# Mutating a minibinder against an Actinoplanes DUF695 protein

The target was a DUF695 domain-containing protein from Actinoplanes.

Target sequence: MTEQAVQIGLDLDGEGLPTSEQVAAVRRLERSIEAAIAADDTGELDGDEFGGGQVTLYLYGPDADRLLASVEQLVKDFPAADRWAELRYGDLDDPSALERRIQL

Starting binder sequence: FSKELIEKYPDAIKAIAFEIDLKNLLKTLKEVLEDERYKNMSIEELADFVVGMRPPSELAKADPIIGRLFRQVFKENEERYKEILKEEIKKQ

The predicted pose of the binder on its target:
């Protein structure tokens, strides 16, 4: 079975280390995302990474478009300087998988 | 690490990921402890904050399959990391 991916990018408009408030806010967003993907059965939230004033959220599921749709409004509502999604329509080890970037 | 090696030696690969993640956490803790923005945080707050950032390793950034494994191992060990960081802070 092919597994697809959605990476959510959030620009926190900073340099280097985030504030404790920014980390807490991202954690709350993650809990909301987990609830949404469970309710719609669209995938899973694998985790996050903070760096360079940004955070990346890693999501996986069988259909990247449905997965993004299940969480899109939560991401759009999150206060950040910039928001985007990068979709991958194939397994992580498939060099031919199509990729798409969407501004949020 | 290949997908085959991860499947064949899961405990060994997880132990490597744990050690690499811990080294990254300790490096990030040092940076946080040197930054005046966080100087008034309690030991508990500092440990929670550093673990909450989940700083990526260079190895995890180079390979998305390895990155996924590392994030899974990190999630499994968050409380252990917090305890280790609290002990390290007390030594300062």
């Amino acid at each position: 079975m092919t597994e697809q991916a959605v990476q959510i990018g959030l620009d926190l408009d900073g340099e280097g280390l985030p504030t404790s408030e920014q980390v807490a806010a991202v954690r709350r967003l993650e809990r909301s995302i987990e609830a949404a993907i469970a309710a719609d059965d669209t995938g899973e939230l694998d985790g996050d990474e903070f760096g360079g004033g940004q955070v990346t959220l890693y999501l996986y599921g069988p259909d990247a478009d449905r997965l993004l749709a299940s969480v899109e409004q939560l991401v759009k509502d999150f206060p950040a300087a910039d928001r985007w999604a990068e979709l991958r329509y194939g397994d992580l080890d498939d060099p031919s998988a199509l990729e798409r970037r969407i501004q949020l | 690490f290949s997908k085959e090696l991860i499947e064949k030696y899961p405990d060994a690969i997880k132990a490597i990921a744990f050690e690499i993640d811990l080294k990254n956490l300790l490096k990030t803790l040092k940076e946080v402890l040197e930054d005046e923005r966080y100087k008034n945080m309690s030991i508990e707050e500092l440990a929670d904050f550093v673990v909450g950032m989940r700083p990526p390793s260079e190895l995890a950034k180079a390979d998305p399959i390895i990155g996924r494994l590392f994030r899974q191992v990190f999630k499994e060990n968050e409380e252990r990391y917090k305890e280790i960081l609290k002990e390290e802070i007390k030594k300062q």

All structures and binding outcomes here were predicted by computer, not measured.

## 1. Q72Y

The binder's Gln72, in helix 5, only grazed target Asp46. Replacing it with tyrosine was predicted to be harmless, and the starting design remained the running best. Tyr72 found no lasting partner, and binder Lys75 lost its hydrogen bond to the backbone of target Leu45, suggesting that neither original contact mattered much.

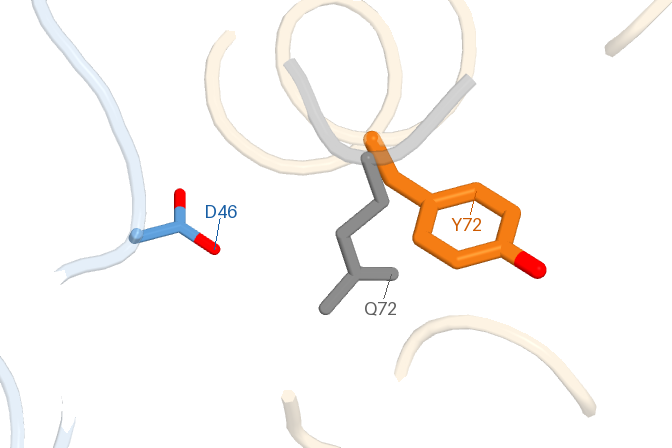
Q72Y beside target Asp46, with the old side chain gray, the new one orange and the target blue. In every panel, a dashed line is a polar contact in that particular model; the description keeps to bonds found in a majority of the models.

## 2. L59I

Leu59, in binder helix 4, had no stable contact with the target. Predicted affinity held level with isoleucine, which was not kept. Ile59 also stayed out of the interface, probably explaining why this conservative swap did so little.

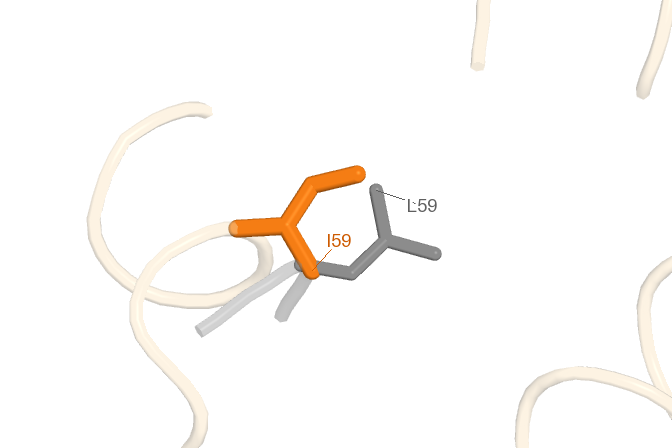
L59I, with no target residue near enough to draw.

## 3. F49D

In helix 3, binder Phe49 lay against target Pro18, Thr19, Ser20 and Val23. The aspartate mutant was comparable by the score, so phenylalanine stayed. Asp49 touched only Ser20, forming a hydrogen bond. Binder Tyr38 and Met53 left target Leu17, and Met53 lost its backbone hydrogen bond with target Phe50. The new polar bond may have offset some of these losses.

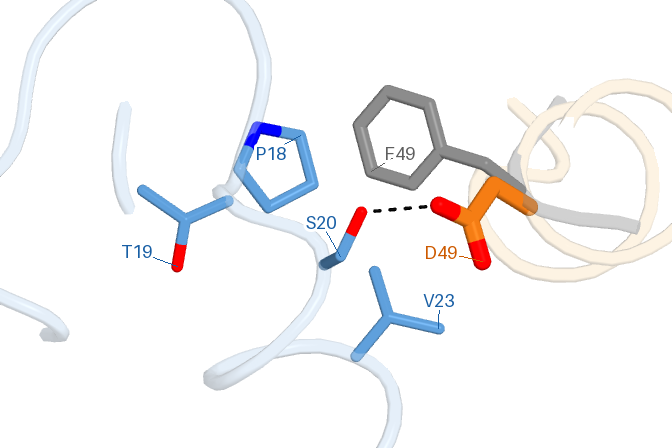
F49D with target Pro18, Thr19, Ser20 and Val23.

## 4. P55I

Pro55, in the binder loop after helix 3, made glancing contact with target Phe50. Predicted affinity rose with isoleucine, and this mutant became the running best. Ile55 packed against Phe50, whose backbone hydrogen bond shifted from binder Met53 to Arg54. A branched hydrophobic side chain suits an aromatic neighbor, and removing proline's constraint may also have let the loop settle.

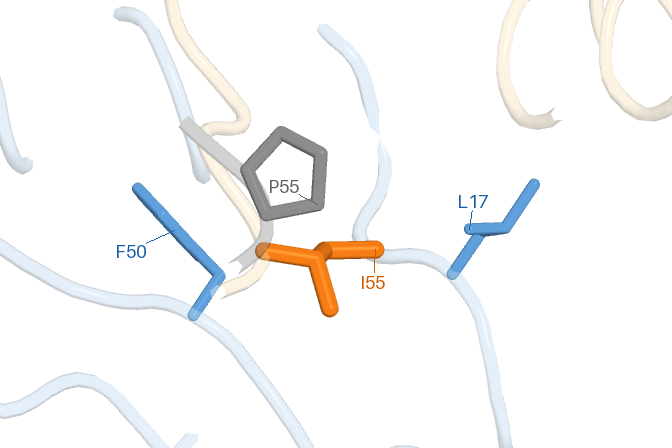
P55I with target Leu17 and Phe50.

## 5. R71F

From helix 5, binder Arg71 formed salt bridges with target Asp46 and Glu49, rested against Gly47, Glu49 and Tyr58, and hydrogen-bonded to Tyr60. Phenylalanine was predicted to be very harmful and was discarded. The mutant could not be placed reliably on the target, probably because an uncharged ring cannot replace arginine's pairing with this acidic patch.

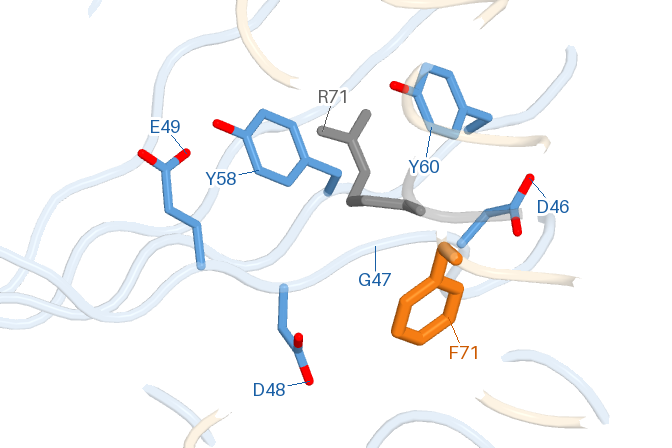
R71F with target residues including Asp46, Glu49, Tyr58 and Tyr60.

## 6. V32I

Binder Val32, in helix 2, just reached target Leu17. Isoleucine left predicted affinity about the same, and the running best stood. Ile32 touched Leu17 just as lightly, so the extra carbon apparently added no useful packing.

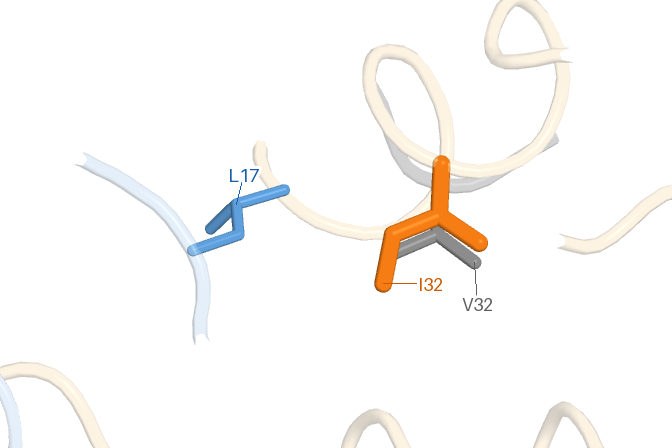
V32I beside target Leu17.

## 7. P56G

The binder's loop residue Pro56 rested on target Glu49. Mutation to glycine was predicted to be harmless but was not carried forward. Gly56 only brushed target Glu49 and Phe50. Glycine's backbone freedom may have compensated for the lost packing.

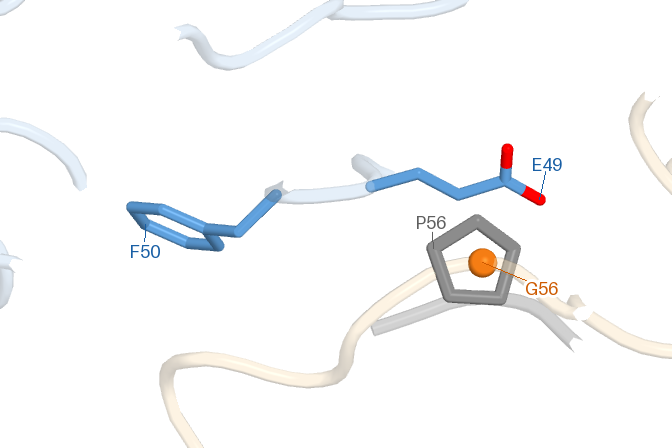
P56G with target Glu49 and Phe50.

## 8. M53Y

Met53, in the same binder loop, sat against target Leu17, Pro18 and Phe50. The tyrosine mutant roughly tied with the running best by the score, so methionine stayed. Tyr53 covered the same hydrophobic patch, which seemed to accept either side chain. Elsewhere, binder Gln72 gained a hydrogen bond to target Asp46, while binder Lys75 lost one to that residue's backbone.

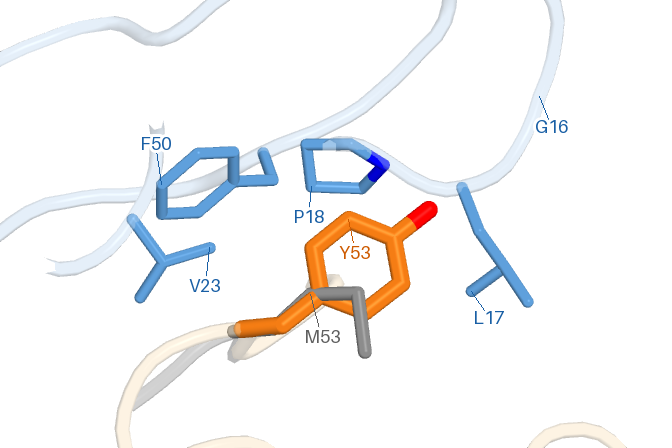
M53Y with target residues including Leu17, Pro18 and Phe50.

## 9. V51I

Val51, in binder helix 3, had only marginal contact with target Arg27. Predicted affinity was higher with isoleucine, and V51I joined P55I in the running best. Ile51 still only skimmed Arg27, so the contacts did not explain the gain.

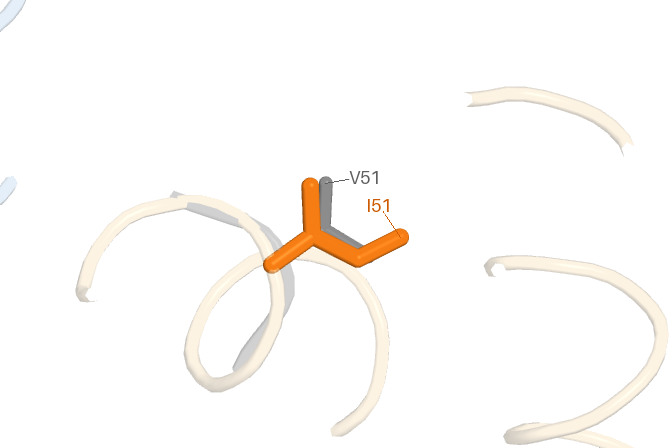
V51I, with no target residue within drawing range.

## 10. R54Y

Binder loop residue Arg54 made a salt bridge with target Glu49 and a backbone hydrogen bond with Phe50. The tyrosine mutant was superior by the score and became the running best.

Tyr54 kept the backbone bond and packed against Glu49. Binder Thr28 now met target Leu17, binder Arg68 gained a salt bridge with target Asp46, and binder Tyr38 moved its hydrogen bond from the backbone of target Pro18 to that of Ser20. Ring packing and these wider adjustments may have outweighed the lost charge pair.

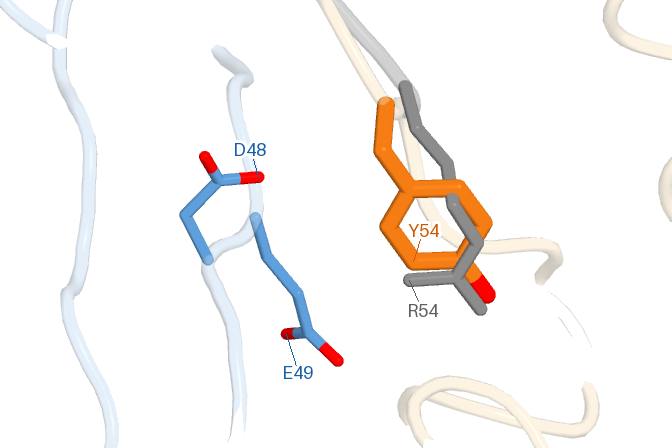
R54Y with target Asp48 and Glu49.

## 11. I55M, G67P and Q72E

Binder Ile55 leaned on target Phe50, while Gly67 and Gln72 in helix 5 lightly touched target Glu49 and Asp46, respectively. With methionine, proline and glutamate in their places, predicted affinity fell sharply, and none was kept. No trustworthy bound arrangement emerged. Proline could have distorted the helix, and glutamate could have repelled the acidic surface, but the effects could not be separated.

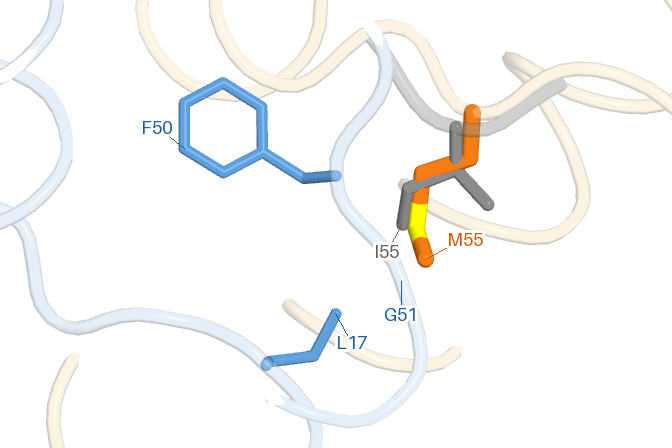
I55M with target Leu17, Phe50 and Gly51.

## 12. I6L, K23E and I55Q

Binder Ile6 in helix 1 and Lys23 in helix 2 had no persistent target contacts, whereas Ile55 lay against target Phe50. The mutant carrying leucine, glutamate and glutamine there was inferior by the score and was dropped. Leu6 and Glu23 stayed off the interface and Gln55 still met Phe50, but the adjustments at binder Thr28, Tyr38 and Arg68 in mutant 10 were reversed. A polar amide may suit Phe50 less well, although I55Q was never tested alone.

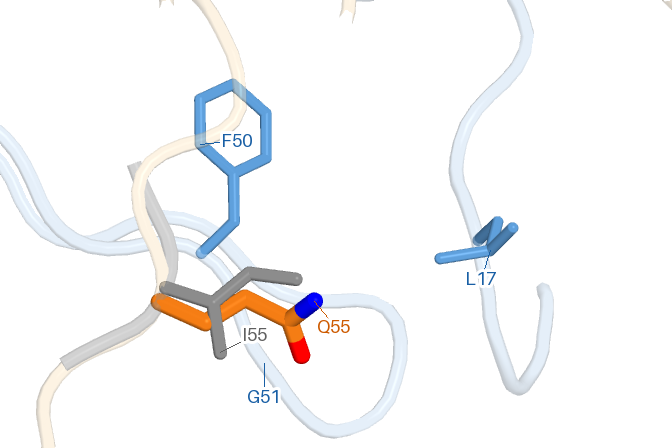
I55Q with target Leu17, Phe50 and Gly51.

## 13. P56A

Binder Pro56 still rested on target Glu49, now alongside Tyr54. Predicted affinity was lower with alanine, so proline stayed. Ala56 kept the Glu49 contact, but Tyr54 lost it. Target Leu17 traded binder Thr28 for contacts with Arg37 and Tyr38, and the latter's hydrogen bond returned to target Pro18. Alanine, lacking both proline's rigidity and glycine's freedom, may have shifted the loop, though glycine had been tested before V51I and R54Y.

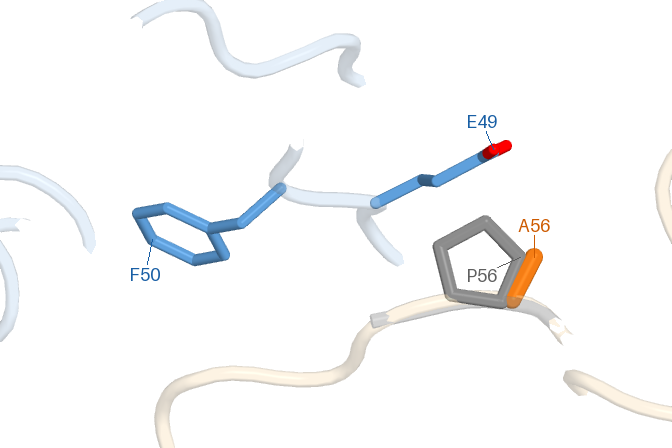
P56A with target Glu49 and Phe50.

## 14. F49Y, G52K and M53Y

Binder Phe49 covered target Thr19, Ser20 and Val23. Gly52, in binder helix 3, grazed target Val23, Arg27, Asp48 and Phe50, and binder Met53 occupied its hydrophobic patch. Together, tyrosine, lysine and tyrosine were predicted to be very harmful, and the running best stood.

Tyr49 left Thr19 and hydrogen-bonded to the backbone of target Pro18, while Tyr53 kept methionine's partners. Lys52 lay against Val23 and Arg27, bonding to the latter through its backbone. Binder Thr28 and Ile55 lost their packing, and Tyr38 its hydrogen bond. Since M53Y alone had been tolerated, a positive charge beside Arg27 was a plausible but unproven cause.

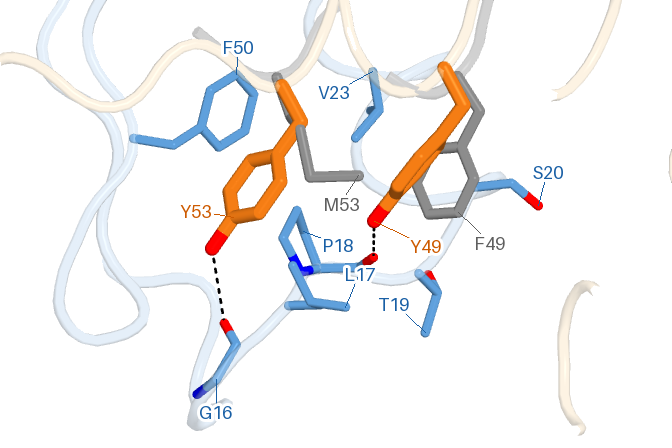
M53Y and F49Y with target residues including Leu17, Pro18, Ser20, Val23 and Phe50.

## 15. M53W, G67Y and R71M

Binder Met53 contacted target Leu17, Pro18 and Phe50, binder Gly67 skimmed target Glu49, and binder Arg71 paired with target Asp46 and Glu49. Introducing tryptophan, tyrosine and methionine made predicted affinity fall steeply, and the mutant was set aside. Its position on the target was too uncertain to assign contacts. Losing Arg71 could have been enough, as mutant 5 suggested, though the bulky new rings may have contributed.

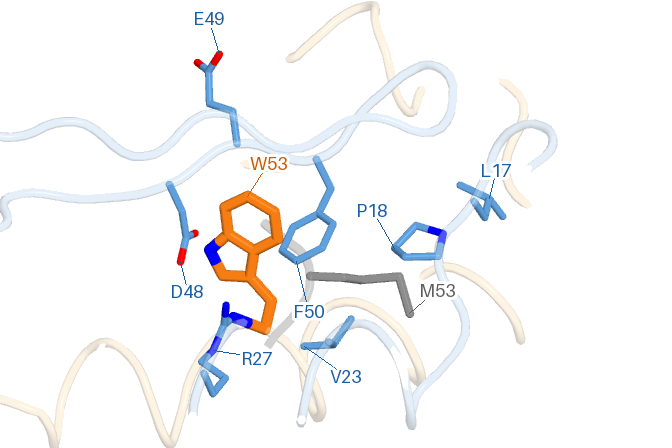
M53W with target residues including Leu17, Pro18, Val23 and Phe50.

## 16. Y38F, G52D and F74L

Binder loop residue Tyr38 touched target Ser20 and hydrogen-bonded to its backbone. Binder Gly52 made faint contacts, including one with target Arg27, while Phe74 in helix 5 had no regular target partner. The combination of phenylalanine, aspartate and leucine was predicted to be helpful, and all three entered the running best.

Phe38 packed against target Leu17, Asp52 formed a salt bridge with Arg27, and Leu74 stayed off the interface. Binder Arg37 gained a hydrogen bond to the Leu17 backbone, Met53 reached target Val23, and Lys75 paired with target Asp46. Lost were binder Thr28's packing, Arg68's bridge to target Asp46 and Arg71's bond to target Tyr60. Charge pairing at Arg27 and hydrophobic cover for Leu17 were both plausible benefits, but neither was isolated.

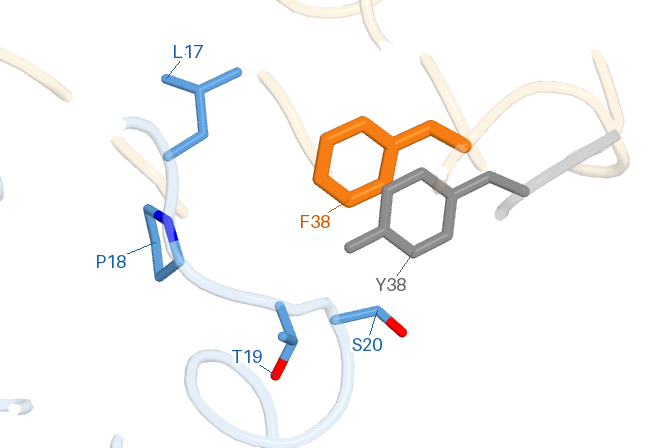
Y38F with target Leu17, Pro18, Thr19 and Ser20.

## 17. Y54H

The binder's Tyr54 lay against target Glu49 and shared a backbone hydrogen bond with Phe50. Predicted affinity fell with histidine, so tyrosine was retained. His54 kept that bond and added one to the backbone of target Asp48, but the Glu49 packing disappeared, as did binder Lys75's salt bridge with target Asp46. As with arginine, a polar interaction here seemed worth less than tyrosine's packing.

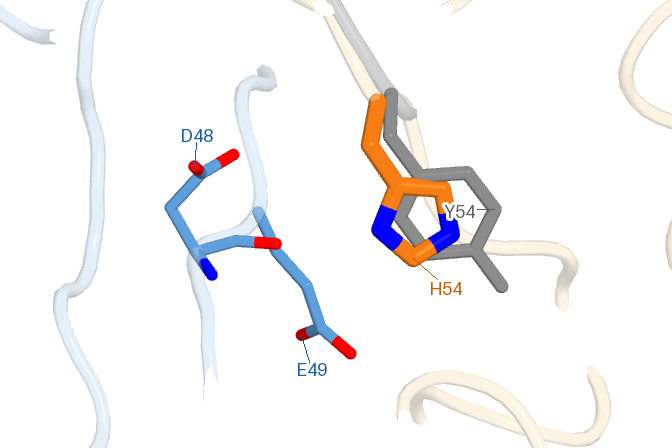
Y54H with target Asp48 and Glu49.

## 18. P56L

Binder Pro56 remained in contact with target Glu49. The leucine mutant was far inferior by the score and was not kept. No dependable complex was predicted. Given the results with glycine and alanine, this loop position may have had little room for a projecting side chain.

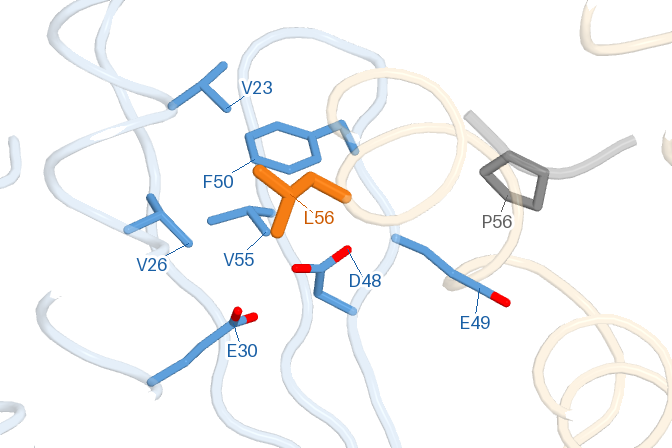
P56L laid onto the earlier design's pose, with target residues including Val23, Glu49 and Phe50.

## The overall best design

Mutant 16 was the overall best, carrying Y38F, V51I, G52D, R54Y, P55I and F74L. Its predicted affinity was far higher than the starting design's, and its interface was modelled with confidence.

Final binder sequence: FSKELIEKYPDAIKAIAFEIDLKNLLKTLKEVLEDERFKNMSIEELADFVIDMYIPSELAKADPIIGRLFRQVLKENEERYKEILKEEIKKQ

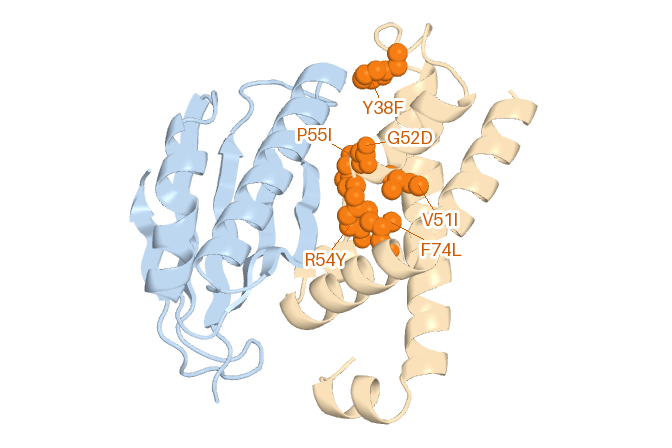
The final complex, with the target pale blue, the binder pale orange and side chains that differ from the start as orange spheres.

## What this target wants from a binder

The predictions favored positive side chains on binder helix 5 facing the target's acids. Arg71, paired with target Asp46 and Glu49, had the clearest support. Binder Arg68 paired with target Glu3 and Glu44, Lys75 with target Asp46, and Pro64 and Ile65 covered target Leu92, though these binder positions were never mutated.

They also favored a binder loop hydrogen-bonded to the backbone of target Phe50, with methionine or tyrosine at 53, tyrosine at 54, isoleucine at 55 and proline at 56. Binder Ile51 helped for unclear reasons, while position 49 accepted either phenylalanine or aspartate. Hydrophobic Phe38 beside target Leu17 and acidic Asp52 opposite target Arg27 were favored as a set with Leu74.

The predictions argued against removing binder Arg71, or placing histidine at 54 or alanine or leucine at 56. Lysine at 52, glutamine at 55 and proline at 67 were also suspect, but only on evidence from combined mutations.